A site that mixes greasy side chains with charged ones poses a double problem: a binder must shield the nonpolar surface from water while leaving each charge either solvated or paired. The site considered here, on a bacterial SiaC family regulatory phosphoprotein domain-containing protein, is of this kind. Its helices present phenylalanines and a leucine among small polar residues, a lysine and a cluster of glutamates.

The target sequence: MAHLDIPQTASTPLISFDPEVKKLRISGESYPENSFAFYAPVLAWLKQYLQDNRQLTIAITITYMNSSSTKCMLDLLDIMEDAYGRSANVSITWYYDLENPRSFELAEEFCEEVSFPFEIAALNK

The starting minibinder, 67 residues long: SNLSEEEKKFNRQLALLDSLKPKYGAEAEAEIEYYRKKGVKDPEKKAAEVRSKYMRPVMQEYKAKAN

The two are predicted to dock like this:
């Protein structure tokens, strides 16, 4: 039922849900020509998943986002915040590369906008 | 028009977000220039601190106006 598996491309991230550990992975770079269209099924999936499920971890490894992808990420964070307000066990772990200061800056900008657990961790590989 | 009402709302909200960054960016750069004229010890570190400080009102005003 709760299946989501979008393969990575040069301009769009991998988005893959693992139901065994209730973890959504988002990995890569994000500058699709139409961010609304690319993320619409992801946001719809997330809304539906959090109506039926009370646990989700999102693991993010994003090295670049264009402005429209940033807007989609803010919408994703709002969905997570709403679920957290309904006592769902939701969290984000954002991995950054020490050699890429933009990824760390993205994570910090987003982290300040949420009240649910948001960890920023260095990528060791 | 091929755009749904949801996509039109997305485009309006994106335009709002994009308009707020330069507004608060100008305030950040003015404060950074003040510190440069004042001769602070590490001006690039101060600039980074000021820019980070100004991202909060960008997001606050966006959230207040986006709905």
């Amino acid at each position: 039922m709760a299946h989501l598996d979008i393969p990575q491309t040069a301009s769009t991230p991998l988005i893959s849900f693992d139901p065994e550990v209730k973890k959504l992975r988002i990995s890569g770079e994000s500058y699709p020509e139409n961010s609304f269209a690319f993320y619409a099924p992801v946001l719809a999936w997330l809304k539906q998943y959090l109506q039926d499920n009370r646990q989700l971890t999102i693991a993010i490894t994003i090295t670049y986002m264009n402005s429209s992808s940033t807007k989609c990420m803010l919408d994703l964070l709002d969905i997570m915040e709403d679920a957290y307000g309904r006592s769902a066990n939701v969290s984000i772990t954002w991995y950054y590369d020490l050699e890429n200061p933009r990824s760390f800056e993205l994570a910090e900008e987003f982290c300040e906008e949420v009240s649910f657990p948001f960890e920023i961790a260095a990528l060791n590989k | 028009s091929n755009l749904s009402e949801e996509e039109k709302k997305f485009n309006r909200q994106l335009a709002l977000l994009d308009s707020l960054k330069p507004k608060y960016g100008a305030e950040a750069e003015a404060e950074i220039e003040y510190y440069r004229k004042k001769g602070v010890k590490d001006p690039e570190k101060k600039a980074a601190e000021v820019r980070s400080k100004y991202m909060r009102p960008v997001m606050q005003e966006y959230k207040a106006k986006a709905n």

All structures and binding effects described here come from computation rather than measurement.

The binder meets the site with two helices. On helix 1, E7 lies against target F36, and F10 nestles among target F36, K71 and C72. Binder Q13 and L17 also touch target K71, with Q13 forming a hydrogen bond to it. Binder L14 covers target S67 and S68, and binder D18 hydrogen-bonds to the first of these serines. On helix 2, M55 rests on target E109, M59 on target L74 and E113, and Y62 on target K71 and L74, while K63 pairs with target E113. Each design mutates the template, meaning the best binder so far, which at first is the starting sequence.

In the first design, L14→H/M59→K is predicted to render the binder far less potent at binding the target. Both positions start out nonpolar, one over the target's serines and the other against target L74. The variant has no reliable bound structure, so its new contacts are unknown. Placing a lysine charge beside a leucine plausibly costs desolvation energy, but the polar histidine could be equally responsible.

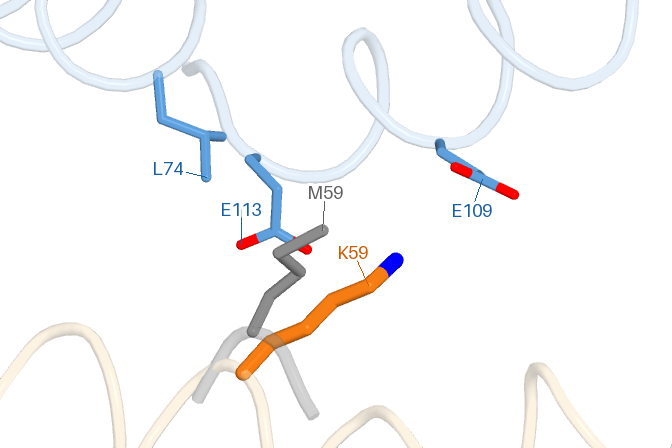
M59→K, overlaid on the template's pose near target L74, E109 and E113, with the old side chain gray, the new one orange and target residues blue. Throughout, dashed lines are the polar contacts of just the one model drawn; the text follows the consensus of the predictions, so the two can differ.

If the binder takes on Q13→W, its engagement with the target will likely be severely impaired, according to the prediction. Glutamine both lies along target K71 and hydrogen-bonds to it. Tryptophan is much larger and has no side-chain oxygen to accept a bond from lysine. The variant cannot be placed with confidence, so crowding and loss of that bond remain inferences.

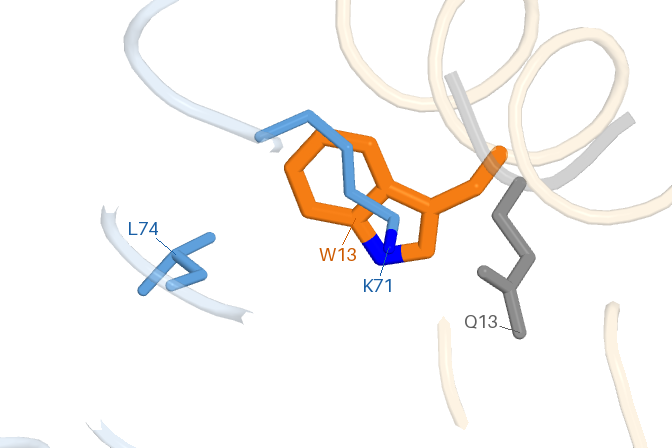
Q13→W beside target K71 and L74.

Predicted engagement of the target by the M59→R/K63→R variant wanes sharply. In the template, K63 forms a salt bridge with target E113 and a hydrogen bond to its backbone. Arginine keeps that charge but alters its geometry, and at position 59 it brings a new charge toward target L74. No dependable complex emerges, which suggests that nearby glutamates are not enough to make positive side chains welcome.

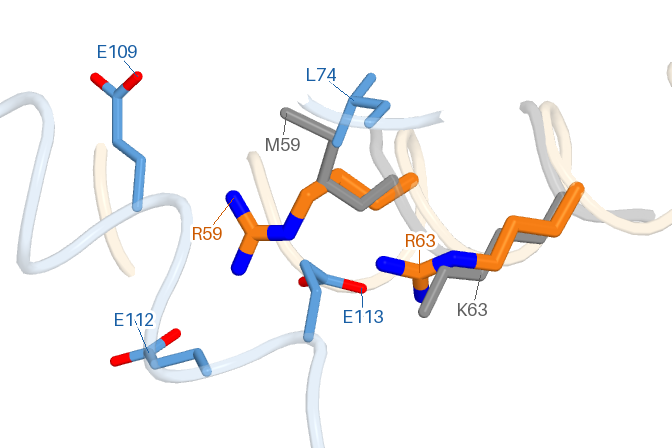
M59→R/K63→R on the template's pose, with target L74, E109, E112 and E113.

In the L14→E/D18→N variant, computed recognition of the target is far poorer than in the template. Both helix 1 residues originally touch target S67, and where their replacements sit is uncertain. Asparagine can in principle still bond to a serine, whereas glutamate puts a strongly hydrated charge where leucine supplies nonpolar cover. The latter is the more drastic chemical change, though this design does not separate the two.

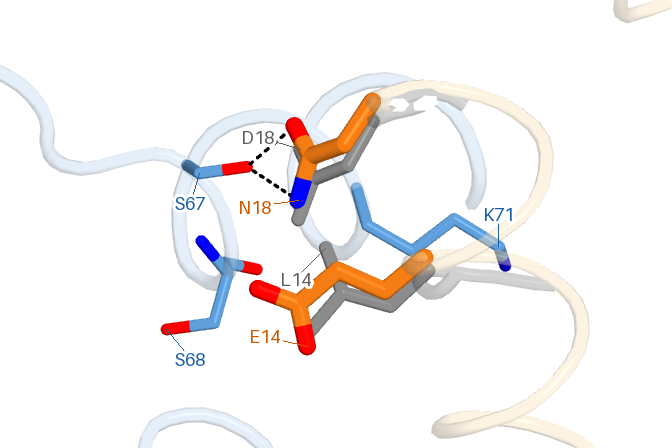
L14→E/D18→N with target S67, S68 and K71.

The expected affinity for E7→F/F10→Y is badly compromised. Both original residues contact target F36, so more aromatic surface might seem suitable, yet the variant finds no convincing pose. Tyrosine's hydroxyl may lack room or a partner where F10 fits against target K71 and C72. Replacing the glutamate with a bulky ring may also contribute.

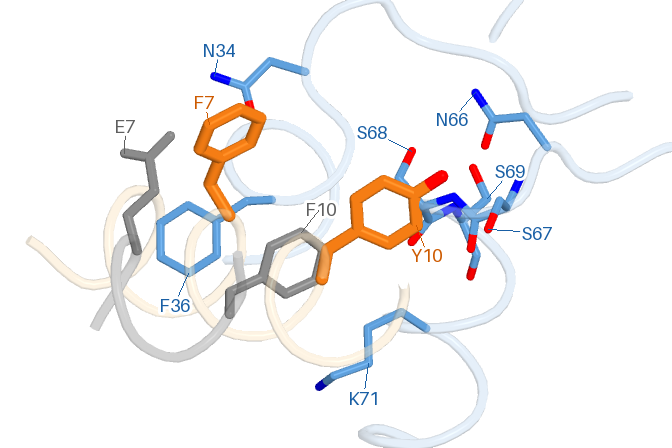
E7→F/F10→Y on the template's pose, with target residues including F36, S68 and K71.

L14→Y/D18→T renders the binder much less potent in the prediction. A large ring replaces the leucine over target S67 and S68, and a β-branched residue, generally unfavorable in helices, replaces the hydrogen-bonding aspartate. Either could disturb the close approach to these small serines, but there is no trustworthy complex to show which.

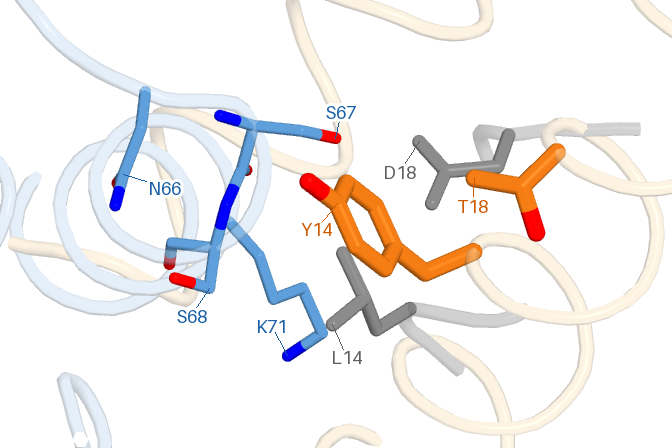
L14→Y/D18→T on the template's pose, near target N66, S67, S68 and K71.

If the binder takes on F10→Q/M55→R, its engagement is expected to be greatly impaired. Glutamine removes the ring that spans target F36, K71 and C72. Arginine could in principle pair with target E109, which methionine simply leans on, but no defined binding mode appears. Loss of the aromatic packing is one reasonable explanation, and the arginine may carry its own cost.

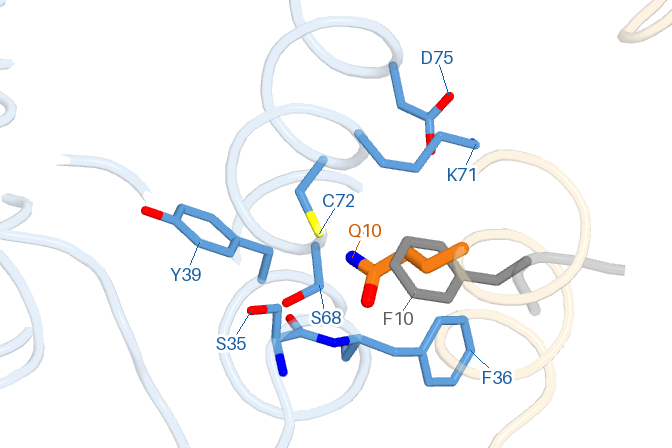
F10→Q on the template's pose, amid target residues including F36, K71 and C72.

Modelled engagement of the target by the M59→F variant intensifies greatly. Where methionine reaches only target L74 and E113, phenylalanine keeps both and adds target T70, E109 and F110. The broad, rigid ring appears to fill a recess lined by nonpolar groups and the carbon stems of the glutamates.

The surrounding interface adjusts too. Binder E6 now touches target F36, and binder S52 hydrogen-bonds to the backbone of target E105. Less favorably, binder E49 approaches the like charge of that glutamate, and binder Y62 stops packing against target K71. Since only one residue is mutated, the net gain belongs to F59, and this design becomes the template.

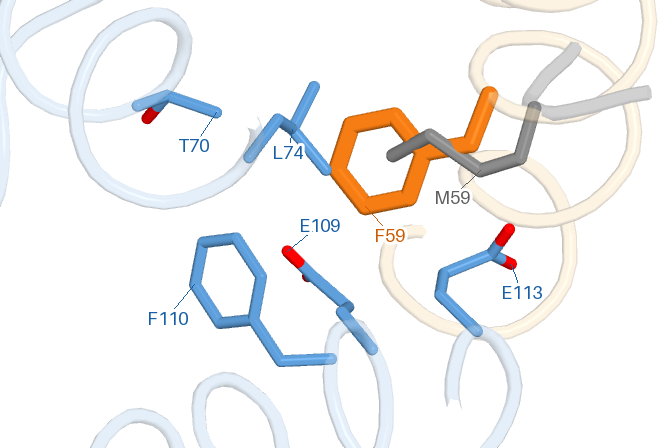
M59→F among target T70, L74, E109, F110 and E113.

In the P43→L variant, predicted recognition of the target is poorer than in the new template. Neither proline nor leucine at this helix 2 position makes a lasting contact with the target. Elsewhere, binder Y62 regains target K71, binder S52 loses its packing against target E109, and binder E49 is no longer near the charge of target E105. These mixed shifts do not clearly explain the result, though proline may help set the helix's position. P43 stays.

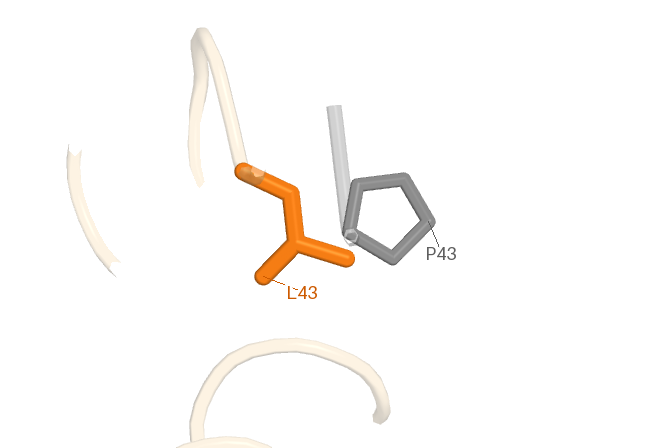
P43→L, with no target residue near enough to draw.

For F10→I, computed affinity is severely compromised. Isoleucine is still hydrophobic, but it is shorter and branched, and probably cannot reproduce the flat ring's fit among target F36, K71 and C72. The variant has no settled position on the target. This single mutation suggests that shape matters at position 10 as well as greasiness.

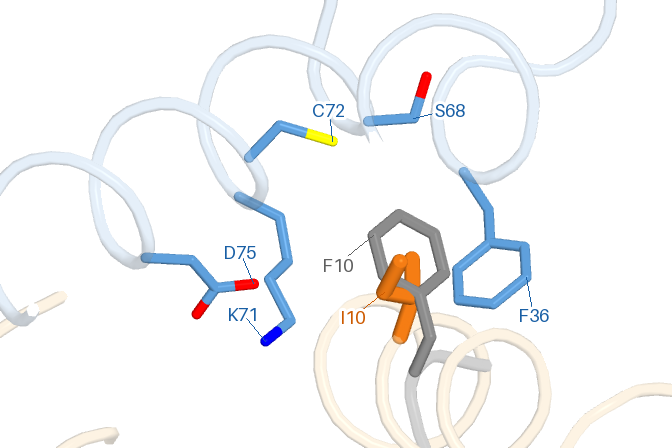
F10→I on the template's pose, with target F36, S68, K71, C72 and D75.

E49→L/F59→M is predicted to render the binder far less potent. Leucine removes the like-charge encounter with target E105 and lies against target F104 and E108 instead. Binder A48 and R51 take up contact with target E105 as binder S52 loses it, and binder Y62 returns to target K71. Meanwhile, methionine at 59 gives up target T70, E109 and F110. Given the effect of M59→F alone, this reversal probably drives the loss, and the value of L49 itself remains unknown.

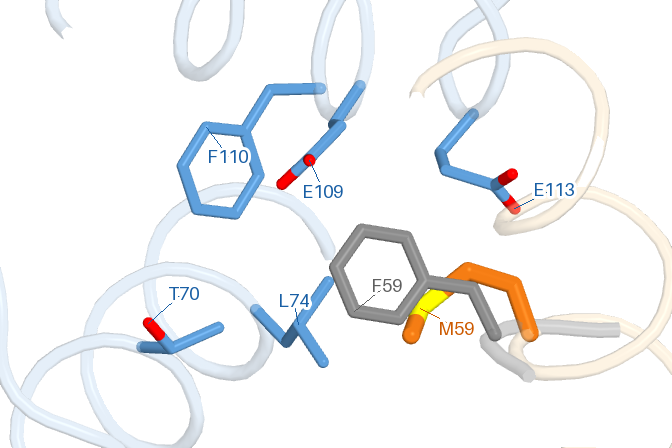
F59→M with target T70, L74, E109, F110 and E113.

If the binder takes on Q13→Y, its modelled engagement is heavily impaired. The template's hydrogen bond and packing with target K71 give way to an uncertain pose. Tyrosine has a hydroxyl, but holds it farther out on a rigid ring. Together with the tryptophan result, this suggests that the space beside the lysine suits a slender, flexible acceptor.

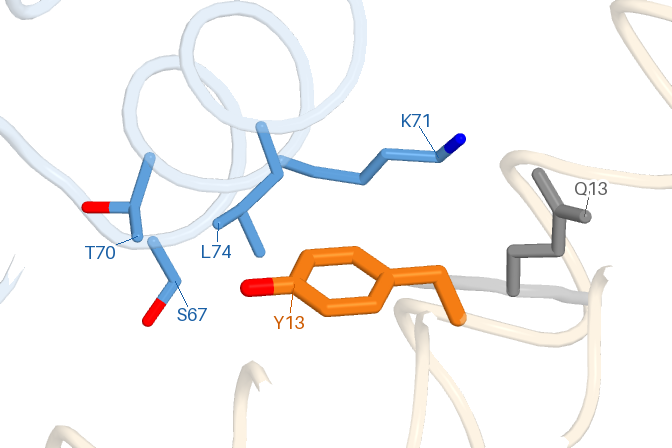
Q13→Y on the template's pose, near target S67, T70, K71 and L74.

Computed engagement by the L14→K/F59→Y variant falls steeply, and no reliable complex is found. Lysine brings charge to the leucine's place over target S67 and S68, while tyrosine adds a hydroxyl to the ring seated by target L74 and F110. Both could bury polar groups without partners, so this design cannot tell us whether Y59 alone is tolerated.

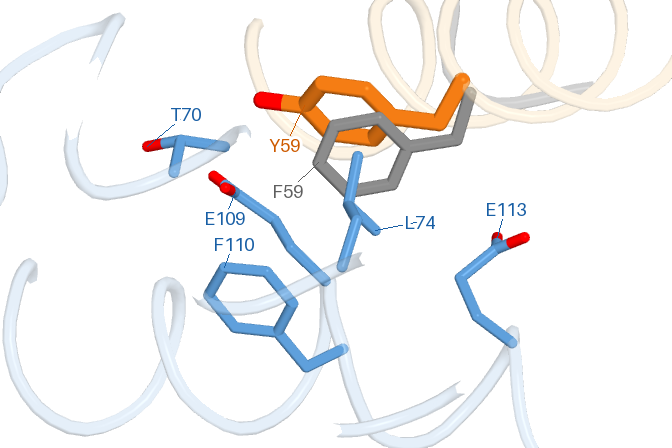
F59→Y on the template's pose, among target T70, L74, E109, F110 and E113.

In the D18→N/K21→L variant, predicted recognition of the target is improved over the template. Beforehand, both of these helix 1 residues hydrogen-bond to target S67. Afterward, N18 maintains a bond and L21 only grazes the serine. Binder L17 gains contact with target T70, and binder R56 forms a salt bridge with target E113. Binder L14 slips off target S67, while target E105 loses both its backbone bond to binder S52 and its like-charge approach to binder E49.

A neutral amide may serve the serine at a lower desolvation cost than two charged residues, and leucine may stabilize the helix. Neither mutation can be credited separately, and both pass into the template. N18 also occurs in the earlier L14→E/D18→N design, which makes E14 the likelier cause of that loss, although the backgrounds differ.

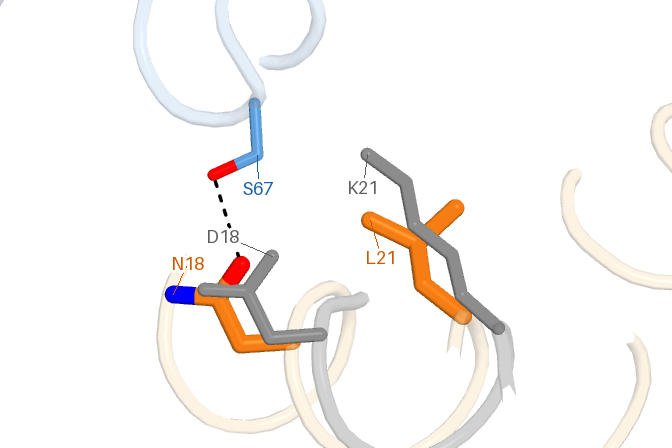
D18→N/K21→L beside target S67.

Predicted affinity for Q13→W/N18→Q is deeply compromised. The mutations alter the hydrogen-bond partners of target K71 and S67, and the variant cannot be positioned reliably. Glutamine keeps the amide at 18 but extends it by a methylene, perhaps too far. However, W13 alone is very damaging in the starting binder and could account for this result.

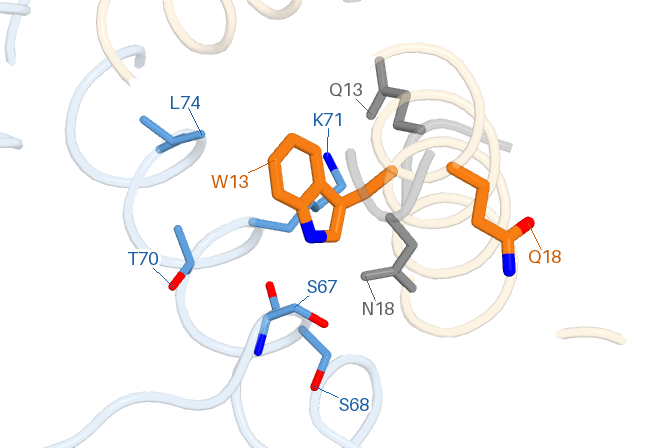
Q13→W/N18→Q on the template's pose, with target S67, S68, T70, K71 and L74.

M55→R is computed to render the binder far less potent at binding the target. Arginine keeps methionine's packing against target E109 and adds a salt bridge to it, while binder R51 gains contact with target E105. However, binder S52 loses its hydrogen bond to target E109, and binder R56 loses both its bond to the backbone of target E112 and its salt bridge with target E113. The new ion pair seems to disrupt a network worth more than it supplies, so M55 is retained.

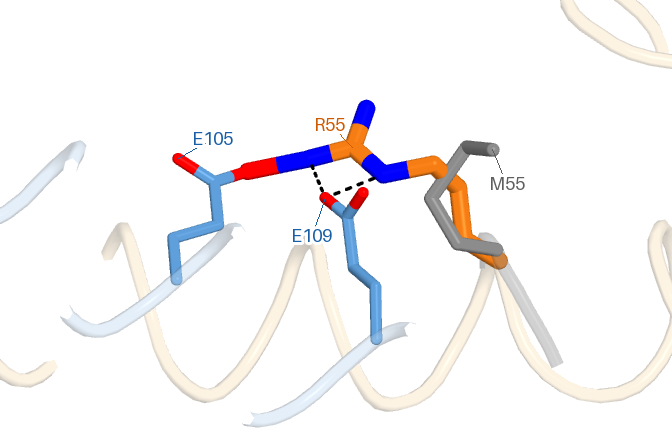
M55→R with target E105 and E109.

The best design overall carries D18→N/K21→L/M59→F and is predicted to bind far better than the starting minibinder.

Its sequence: SNLSEEEKKFNRQLALLNSLLPKYGAEAEAEIEYYRKKGVKDPEKKAAEVRSKYMRPVFQEYKAKAN

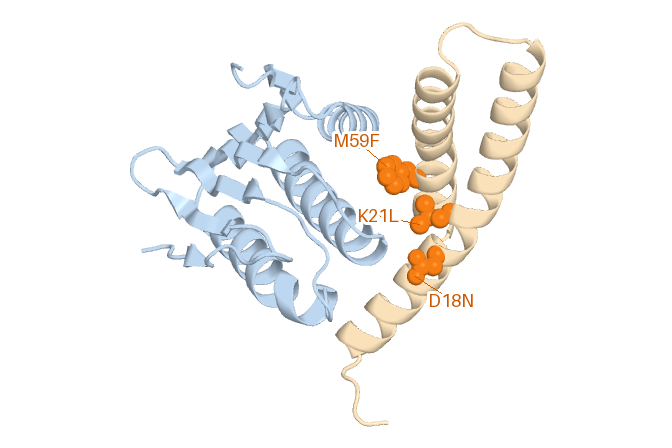
The whole final complex, with the target pale blue, the binder pale orange and the side chains changed by D18→N/K21→L/M59→F as orange spheres.

For this target, the predictions favor a phenylalanine anchor on each binder helix: F10 against target F36, K71 and C72, and F59 among target T70, L74, E109, F110 and E113. Along helix 1 they favor a slim hydrogen-bonding glutamine at 13 for target K71, leucine at 14 over target S68, and asparagine at 18 for target S67, accompanied by leucine at 21. Along helix 2, the best model has S52, R56 and K63 bonding to the target's glutamates, with an uncharged methionine at 55 and proline kept at 43, away from the interface.

The predictions disfavor aromatic bulk at 13, a branched aliphatic residue in place of the ring at 10, and arginine at 55. Designs with polar or charged replacements at 10, 14 or 59 also fare poorly, though that evidence comes only from paired mutations. Overall, they favor filling the nonpolar recesses with closely fitting rings and preserving the polar network around them, rather than adding positive charge wherever the target shows a glutamate.